The target was the iron-sulfur cluster assembly protein CyaY from Alteromonadales.

Target sequence: MALDHSQYHQLADAVLDHITATIDDADLDLDYEQAGNVLELECADDSQIIINKQEAMNQIWVATKFGGFHFSYEEGEWKDDRSGVELYGFLAEAITKQGGEVIRF

Starting nanobody, numbered sequentially along the chain: QLQLVESGGGLVQPGGSLRLSCEASGFTVSDYAMYWYRQAPGKQRELVAFIFVTGSTYYADSVKGRFTISRDNAKNTVYLQMNSLRPEDTAIYYCAKDDSVGFSRAEYWGKGTPVTVSS

Predicted complex (target, then binder):
């Protein structure tokens, strides 16, 4: 069943909220700034990971210095539509490789 | 000048094995997500396997347990070990580098290496 506008934002906002809450609790050298649909993570080396709600596609888009990923909601998980990689596991690996911080979402 | 050179393809009987190699120049393979795709005649190109910068791997369901992607950073090379080959695995196999900029997805592709699985 396709997500409607309200369902999409509820699920996608939950993702962004979970990411920021986890960073807040973990006391990491990892900052973030959120403005509207965009969550920017700033790693210790000043590089960024950018997470964007892409409502038109019912997706969450993530840009890292290692590539771009487009996650769709599938059966309780957000999975990249090319590779099938799961969003939270991917993001944890990207934060570690790019910023050196270990985090578990 | 970026370059991806695939090798190791050929004719093999069902149940056989091949190891494909993708030697890269102009960039470091461990800095990017690297992909193996395949395209059978008359079919769309499909993702077979991918290796992320951390070494984590992903496989299409059709090849799980039979194919293994790996890399050798000293040789700047990505491999696809293909075991228990089936006629359905017949395709041209392409190595690709993630070439995305921000949210825009792009890949840089090799020229491909043909694999034929036939009696």

All structures and outcomes here were predicted by a model rather than measured, and real binding may differ.

## Variant 1: T54→R

The replacement T54→R put a long, positive side chain in place of a small polar one in CDR2. The starting design had no reliable placement on the target, so no partners could be assigned to T54.

The variant was inferior by the score, and the start remained the working design. Its placement was also uncertain, leaving no contacts to explain the decline.

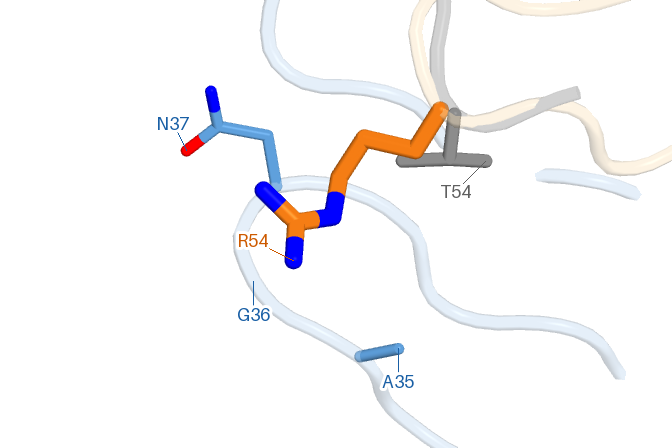
T54→R near target A35, G36 and N37, with the old binder laid onto the new pose, the old side chain in gray, the new one in orange and target residues in blue. Only one of the repeated predictions is pictured each time, with dashes for its possible hydrogen bonds; only those that persist from model to model count as bonds in the text.

## Variant 2: R105→K

In CDR3, R105→K kept the positive charge but exchanged a guanidinium group for an amine. What the arginine touched in the starting design was unknown.

By the score, lysine was inferior, so arginine stayed. The model could not settle on a complex here either, although the result hinted that charge was not all that mattered at this position.

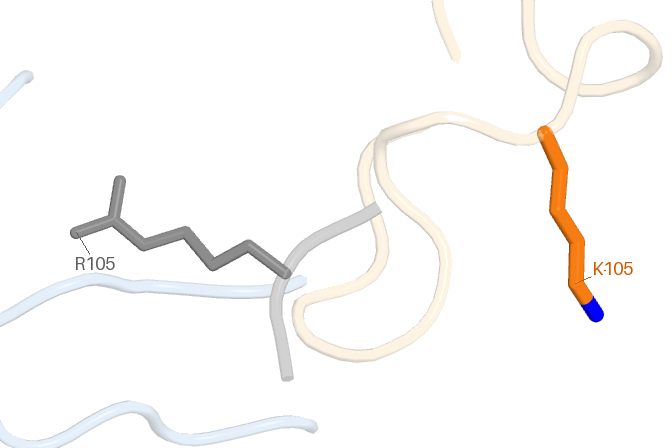
R105→K, with the old binder laid onto the new pose and no target residue near enough to be drawn.

## Variant 3: E107→L

E107→L exchanged an acidic CDR3 residue, whose partners were likewise undefined, for a hydrophobic one.

This variant proved superior by the score and became the working design. The nanobody now had a credible placement, in which L107 just grazed target R82. So light a contact hardly explained the gain. Removing a negative charge may have helped, since target R82 follows the acidic D80 and D81.

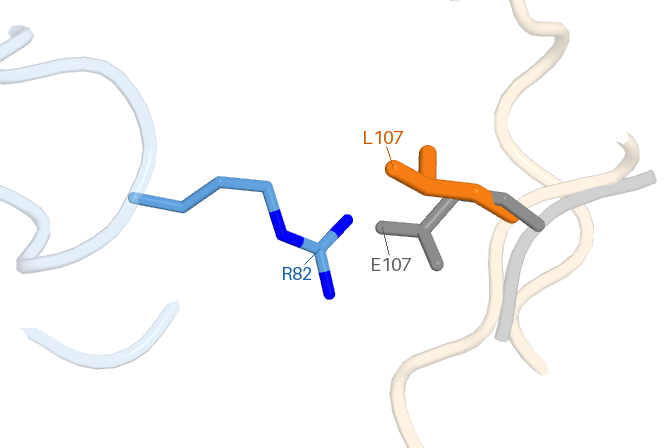
E107→L beside target R82.

## Variant 4: R105→D

R105→D shortened this CDR3 side chain and reversed its charge. In the working design, R105 lay against target G68, H70 and R82 and formed salt bridges with target D80 and D81, despite the nearby positive charge of R82.

The result was far inferior by the score and was discarded. No dependable complex was predicted. Aspartate could not have kept the salt bridges, and the acidic pair would probably have repelled it.

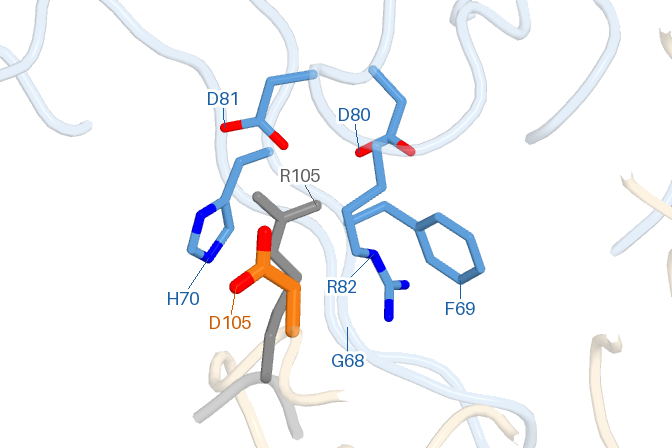
R105→D with target G68, H70, D80, D81 and R82.

## Variant 5: R105→Y

With R105→Y, a neutral aromatic ring replaced the arginine that paired with target D80 and D81 and rested on H70.

Tyrosine was far inferior by the score, and the working design stood. The binder's position became uncertain, which suggested that bulk and a hydroxyl group could not substitute for a positive group reaching the target's carboxylates.

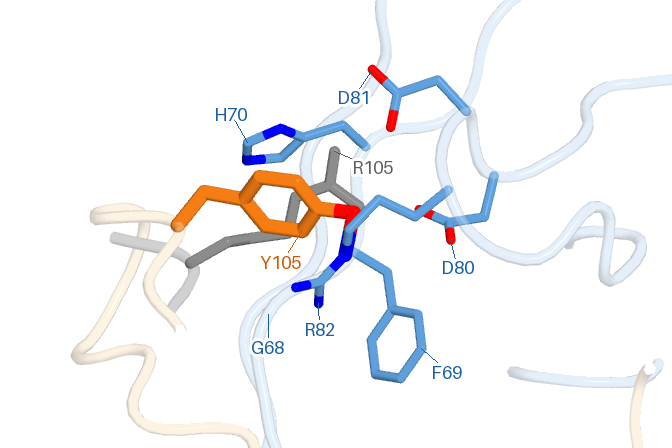
R105→Y with target H70, D80, D81 and R82.

## Variant 6: F50→E

F50→E introduced an acid into CDR2, where the phenylalanine ring had rested against target F69, in a strand, and S83, in a loop.

The score marked this variant as inferior, and F50 was retained. Its new contacts could not be read with confidence. A carboxylate, which is costly to remove from water, was presumably a poor partner for the ring of target F69.

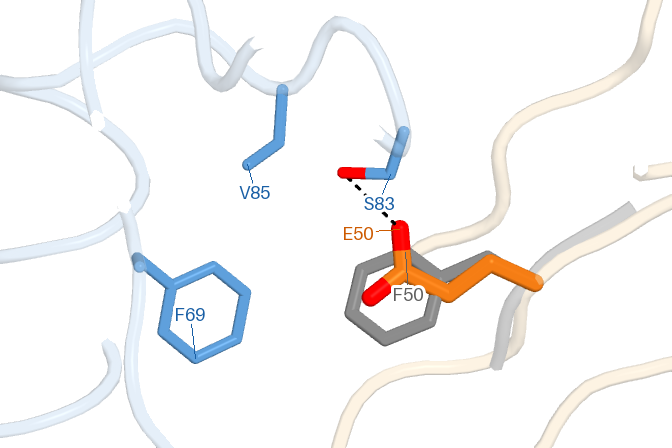
F50→E with target F69, S83 and V85.

## Variant 7: F50→P

F50→P put proline in place of the same CDR2 ring, the one touching target F69 and S83.

This replacement was far inferior by the score and was dropped. The model again gave no trustworthy placement. Besides giving up the aromatic contact, proline restricts the backbone and lacks an amide hydrogen, so it may have disturbed the nanobody's own strand.

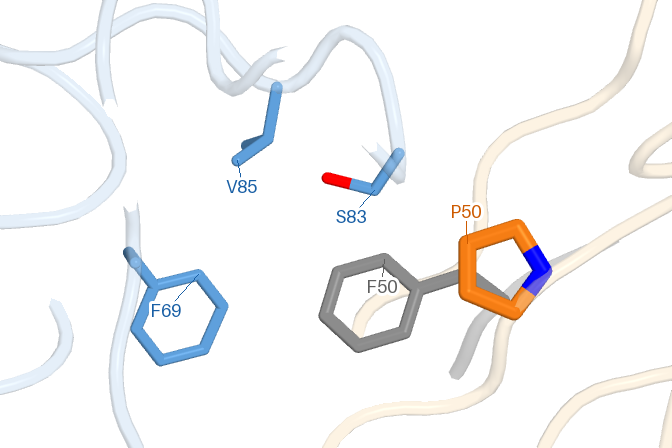
F50→P with target F69, S83 and V85.

## Variant 8: R105→K

R105→K was now made in the design carrying L107, where the arginine bridged to target D80 and D81 and contacted G68, H70 and R82.

Although it preserved the charge, the variant was far inferior by the score and was set aside. It had no well-defined binding mode. Arginine's flat guanidinium reaches farther than lysine's amine and can engage neighbouring carboxylates together, which probably suited this site.

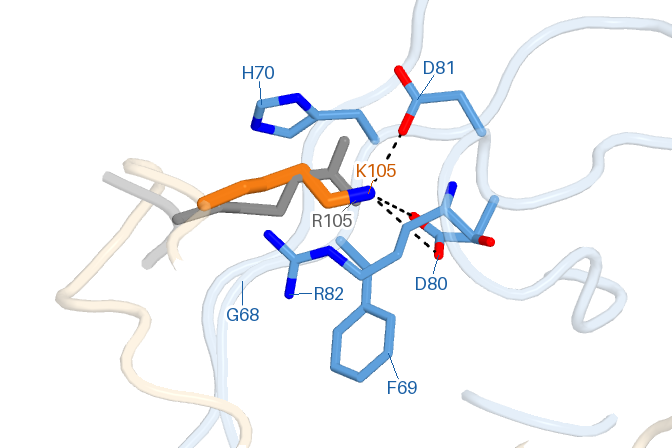
R105→K with target G68, H70, D80, D81 and R82.

## Variant 9: F52→M

In CDR2, F52→M traded a rigid ring for a flexible hydrophobic chain. F52 had nestled between target loop residue F66 and helix residues F90, E93 and A94.

Methionine came out inferior by the score, so phenylalanine stayed. The predicted complex was too uncertain to inspect. Hydrophobicity alone seemed insufficient, perhaps because a flat ring fitted the target's phenylalanines more closely.

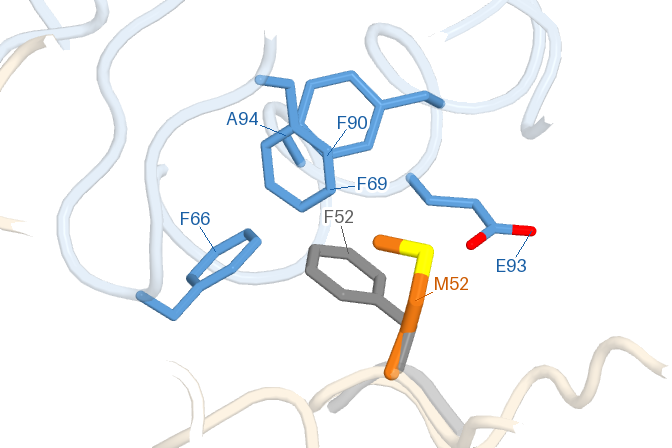
F52→M among target F66, F69, F90, E93 and A94.

## Variant 10: R105→H

R105→H placed an imidazole where the binder's arginine had lain along target H70 and reached D80 and D81.

By the score this variant was far inferior, and it was not kept. The model could not place it reliably. Histidine is shorter than arginine and mostly uncharged at neutral pH, so it probably could not sustain the salt bridges.

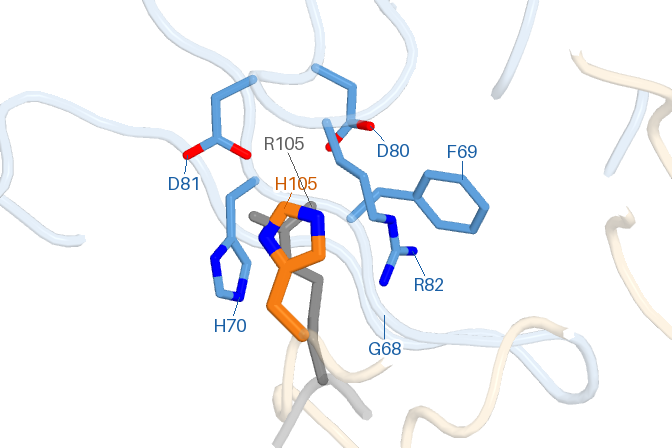
R105→H with target H70, D80, D81 and R82.

## Variant 11: G102→L

G102→L added a branched side chain to a CDR3 glycine that had only brushed target A63 and G68.

The two designs were about level by the score, and the working design kept glycine. L102 made glancing contacts with target I50, A63, G67 and G68. Nearby, binder R105 exchanged its packing against target G68 for a hydrogen bond to that residue's backbone, while its own backbone gained a hydrogen bond to target R82. There was apparently room for leucine, but little net benefit from it.

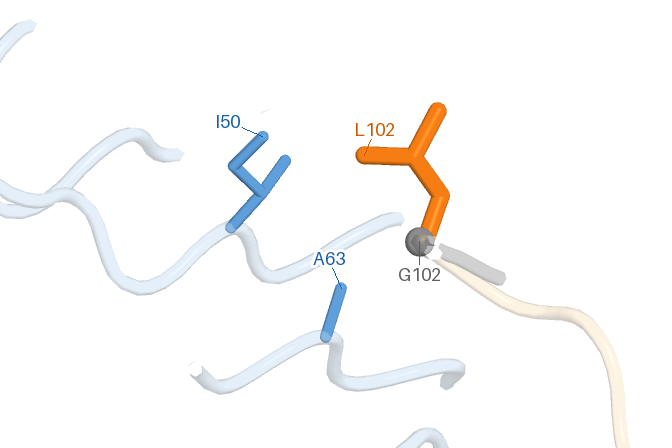
G102→L near target I50 and A63.

## Variant 12: S100→Y

S100→Y enlarged a small CDR3 residue that sat against target G67.

The variant was far inferior by the score, and serine was retained. No convincing placement emerged. Because target G67 has no side chain, the binder approached the target's backbone here, and a tyrosine ring may have been too large for the gap.

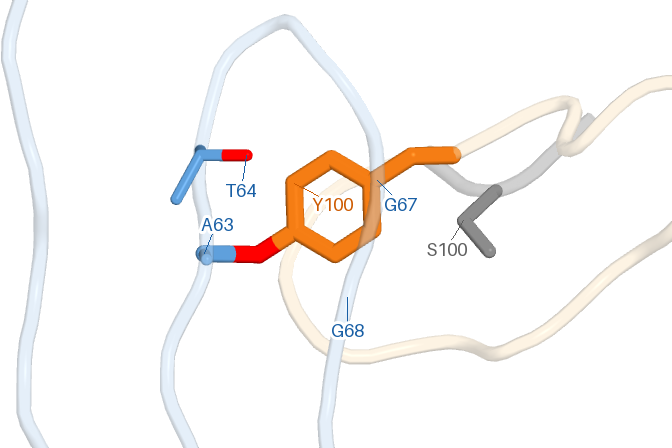
S100→Y with target A63, T64, G67 and G68.

## Variant 13: F103→G

F103→G removed a CDR3 ring that lay across target strand residues I50, N52, W61, V62 and A63. The backbone of F103 also hydrogen-bonded to target H70.

Glycine was far inferior by the score and was not carried forward. The model lost confidence in the arrangement. The ring likely anchored CDR3 on the target's sheet, and glycine may also have loosened the loop.

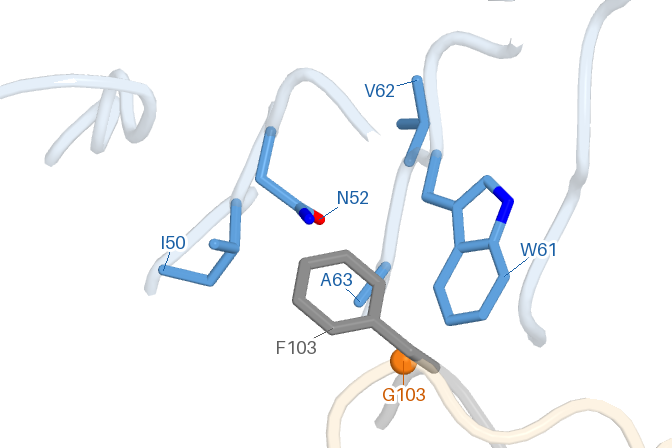
F103→G with target I50, N52, W61, V62 and A63.

## Variant 14: T54→L

T54→L made this CDR2 position larger and nonpolar. In the working design, threonine hydrogen-bonded to target E93 and touched both E93 and K97 on the helix.

Leucine was far superior by the score and joined L107 in the working design. L54 lay against target E93, T96 and K97, with a hydrogen bond from its backbone to E93. In CDR1, the S30 backbone gained a hydrogen bond to target K97, D31 formed a salt bridge with that lysine, and Y32 met target F66.

Leucine probably covered the nonpolar parts of the helix side chains more fully and helped CDR1 settle. Size alone seemed an unlikely explanation, since arginine here had been inferior, albeit in the starting design.

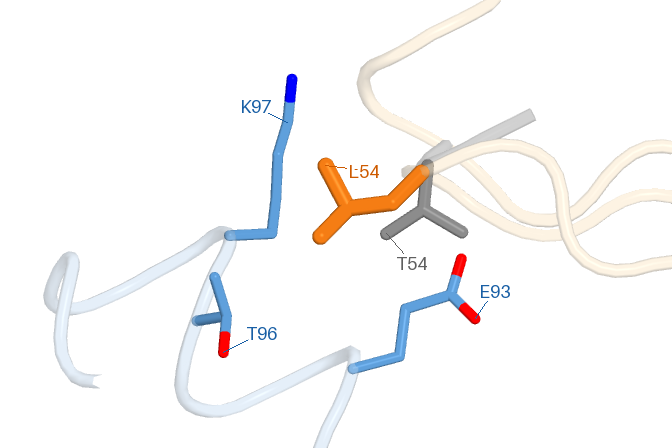
T54→L with target E93, T96 and K97.

## Variant 15: R105→E

R105→E reversed the CDR3 charge in the design carrying both leucines. There the arginine hydrogen-bonded to target H70, bridged to D80 and D81, and touched G68, H70 and R82.

The score placed glutamate as far inferior, leaving the working design unchanged. This time the complex could be interpreted: E105 touched target H70 and formed a salt bridge with R82, but sat close to the negative D80. Binder V53 gained contact with target E93, while S30 lost its hydrogen bond to target K97 and L107 lost its packing against target R82. The new salt bridge apparently could not make up for losing those to the acidic pair.

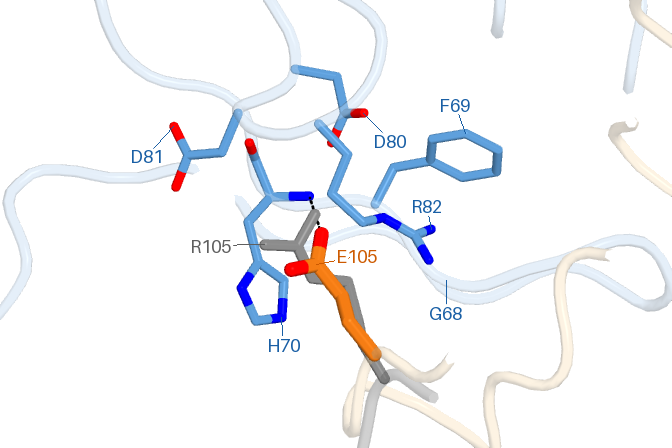
R105→E with target G68, H70, D80, D81 and R82.

## Variant 16: Y58→I

Y58→I substituted a smaller, branched aliphatic side chain for a CDR2 tyrosine that leaned on target loop residues S83 and G84.

Isoleucine was superior by the score and was carried forward. It kept the contact with target G84 and touched V85 instead of S83. A better hydrophobic match with the valine was a plausible reason.

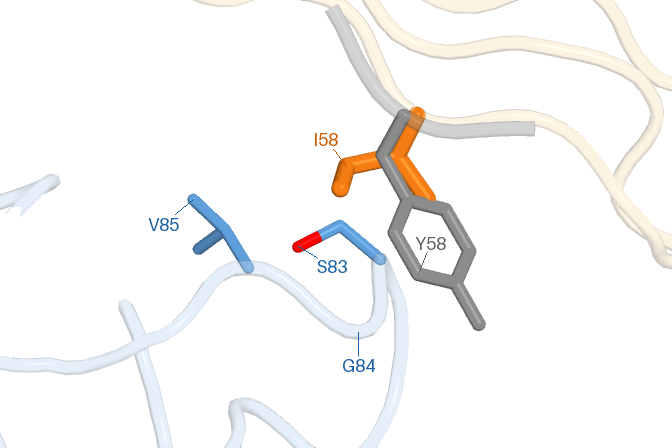
Y58→I with target S83, G84 and V85.

## The resulting design and the target's preferences

The best design of the series carried T54→L + Y58→I + E107→L. It was far superior to the start by the score, and its interface was predicted with confidence.

Final sequence: QLQLVESGGGLVQPGGSLRLSCEASGFTVSDYAMYWYRQAPGKQRELVAFIFVLGSTIYADSVKGRFTISRDNAKNTVYLQMNSLRPEDTAIYYCAKDDSVGFSRALYWGKGTPVTVSS

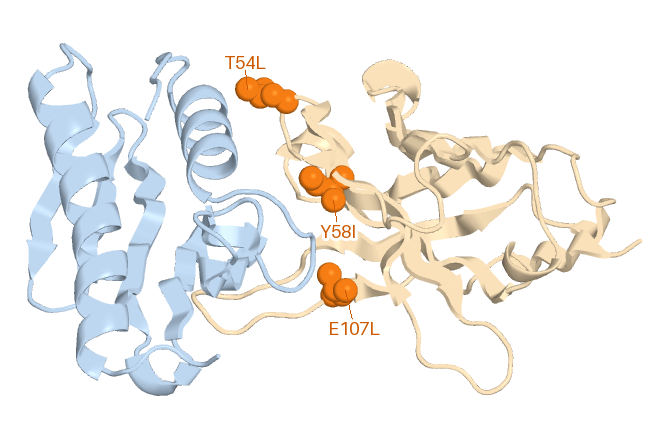
The whole final complex, with the target in pale blue, the binder in pale orange and the side chains from T54→L + Y58→I + E107→L as orange spheres.

The predictions favored a binder with aromatic anchors: F103 on the target's sheet around I50 and W61, F52 among target F66, F69 and F90, and F50 against target F69, S83 and V85. They also favored arginine at binder position 105, facing target D80 and D81, over every alternative tried, including lysine.

Around these anchors, aliphatic side chains were preferred: L54 on the target helix, I58 beside target V85 and L107 beside target R82. Polar contacts completed the modelled interface, with binder D31 pairing with target K97, S56 with target E93, and Y35 and D98 with target R82, although those binder positions were never varied.

The predictions argued against replacing R105, removing the anchoring rings, or putting a bulky ring at binder position 100, where a small serine fitted against target G67. Leucine at binder position 102 was tolerated but brought no clear advantage.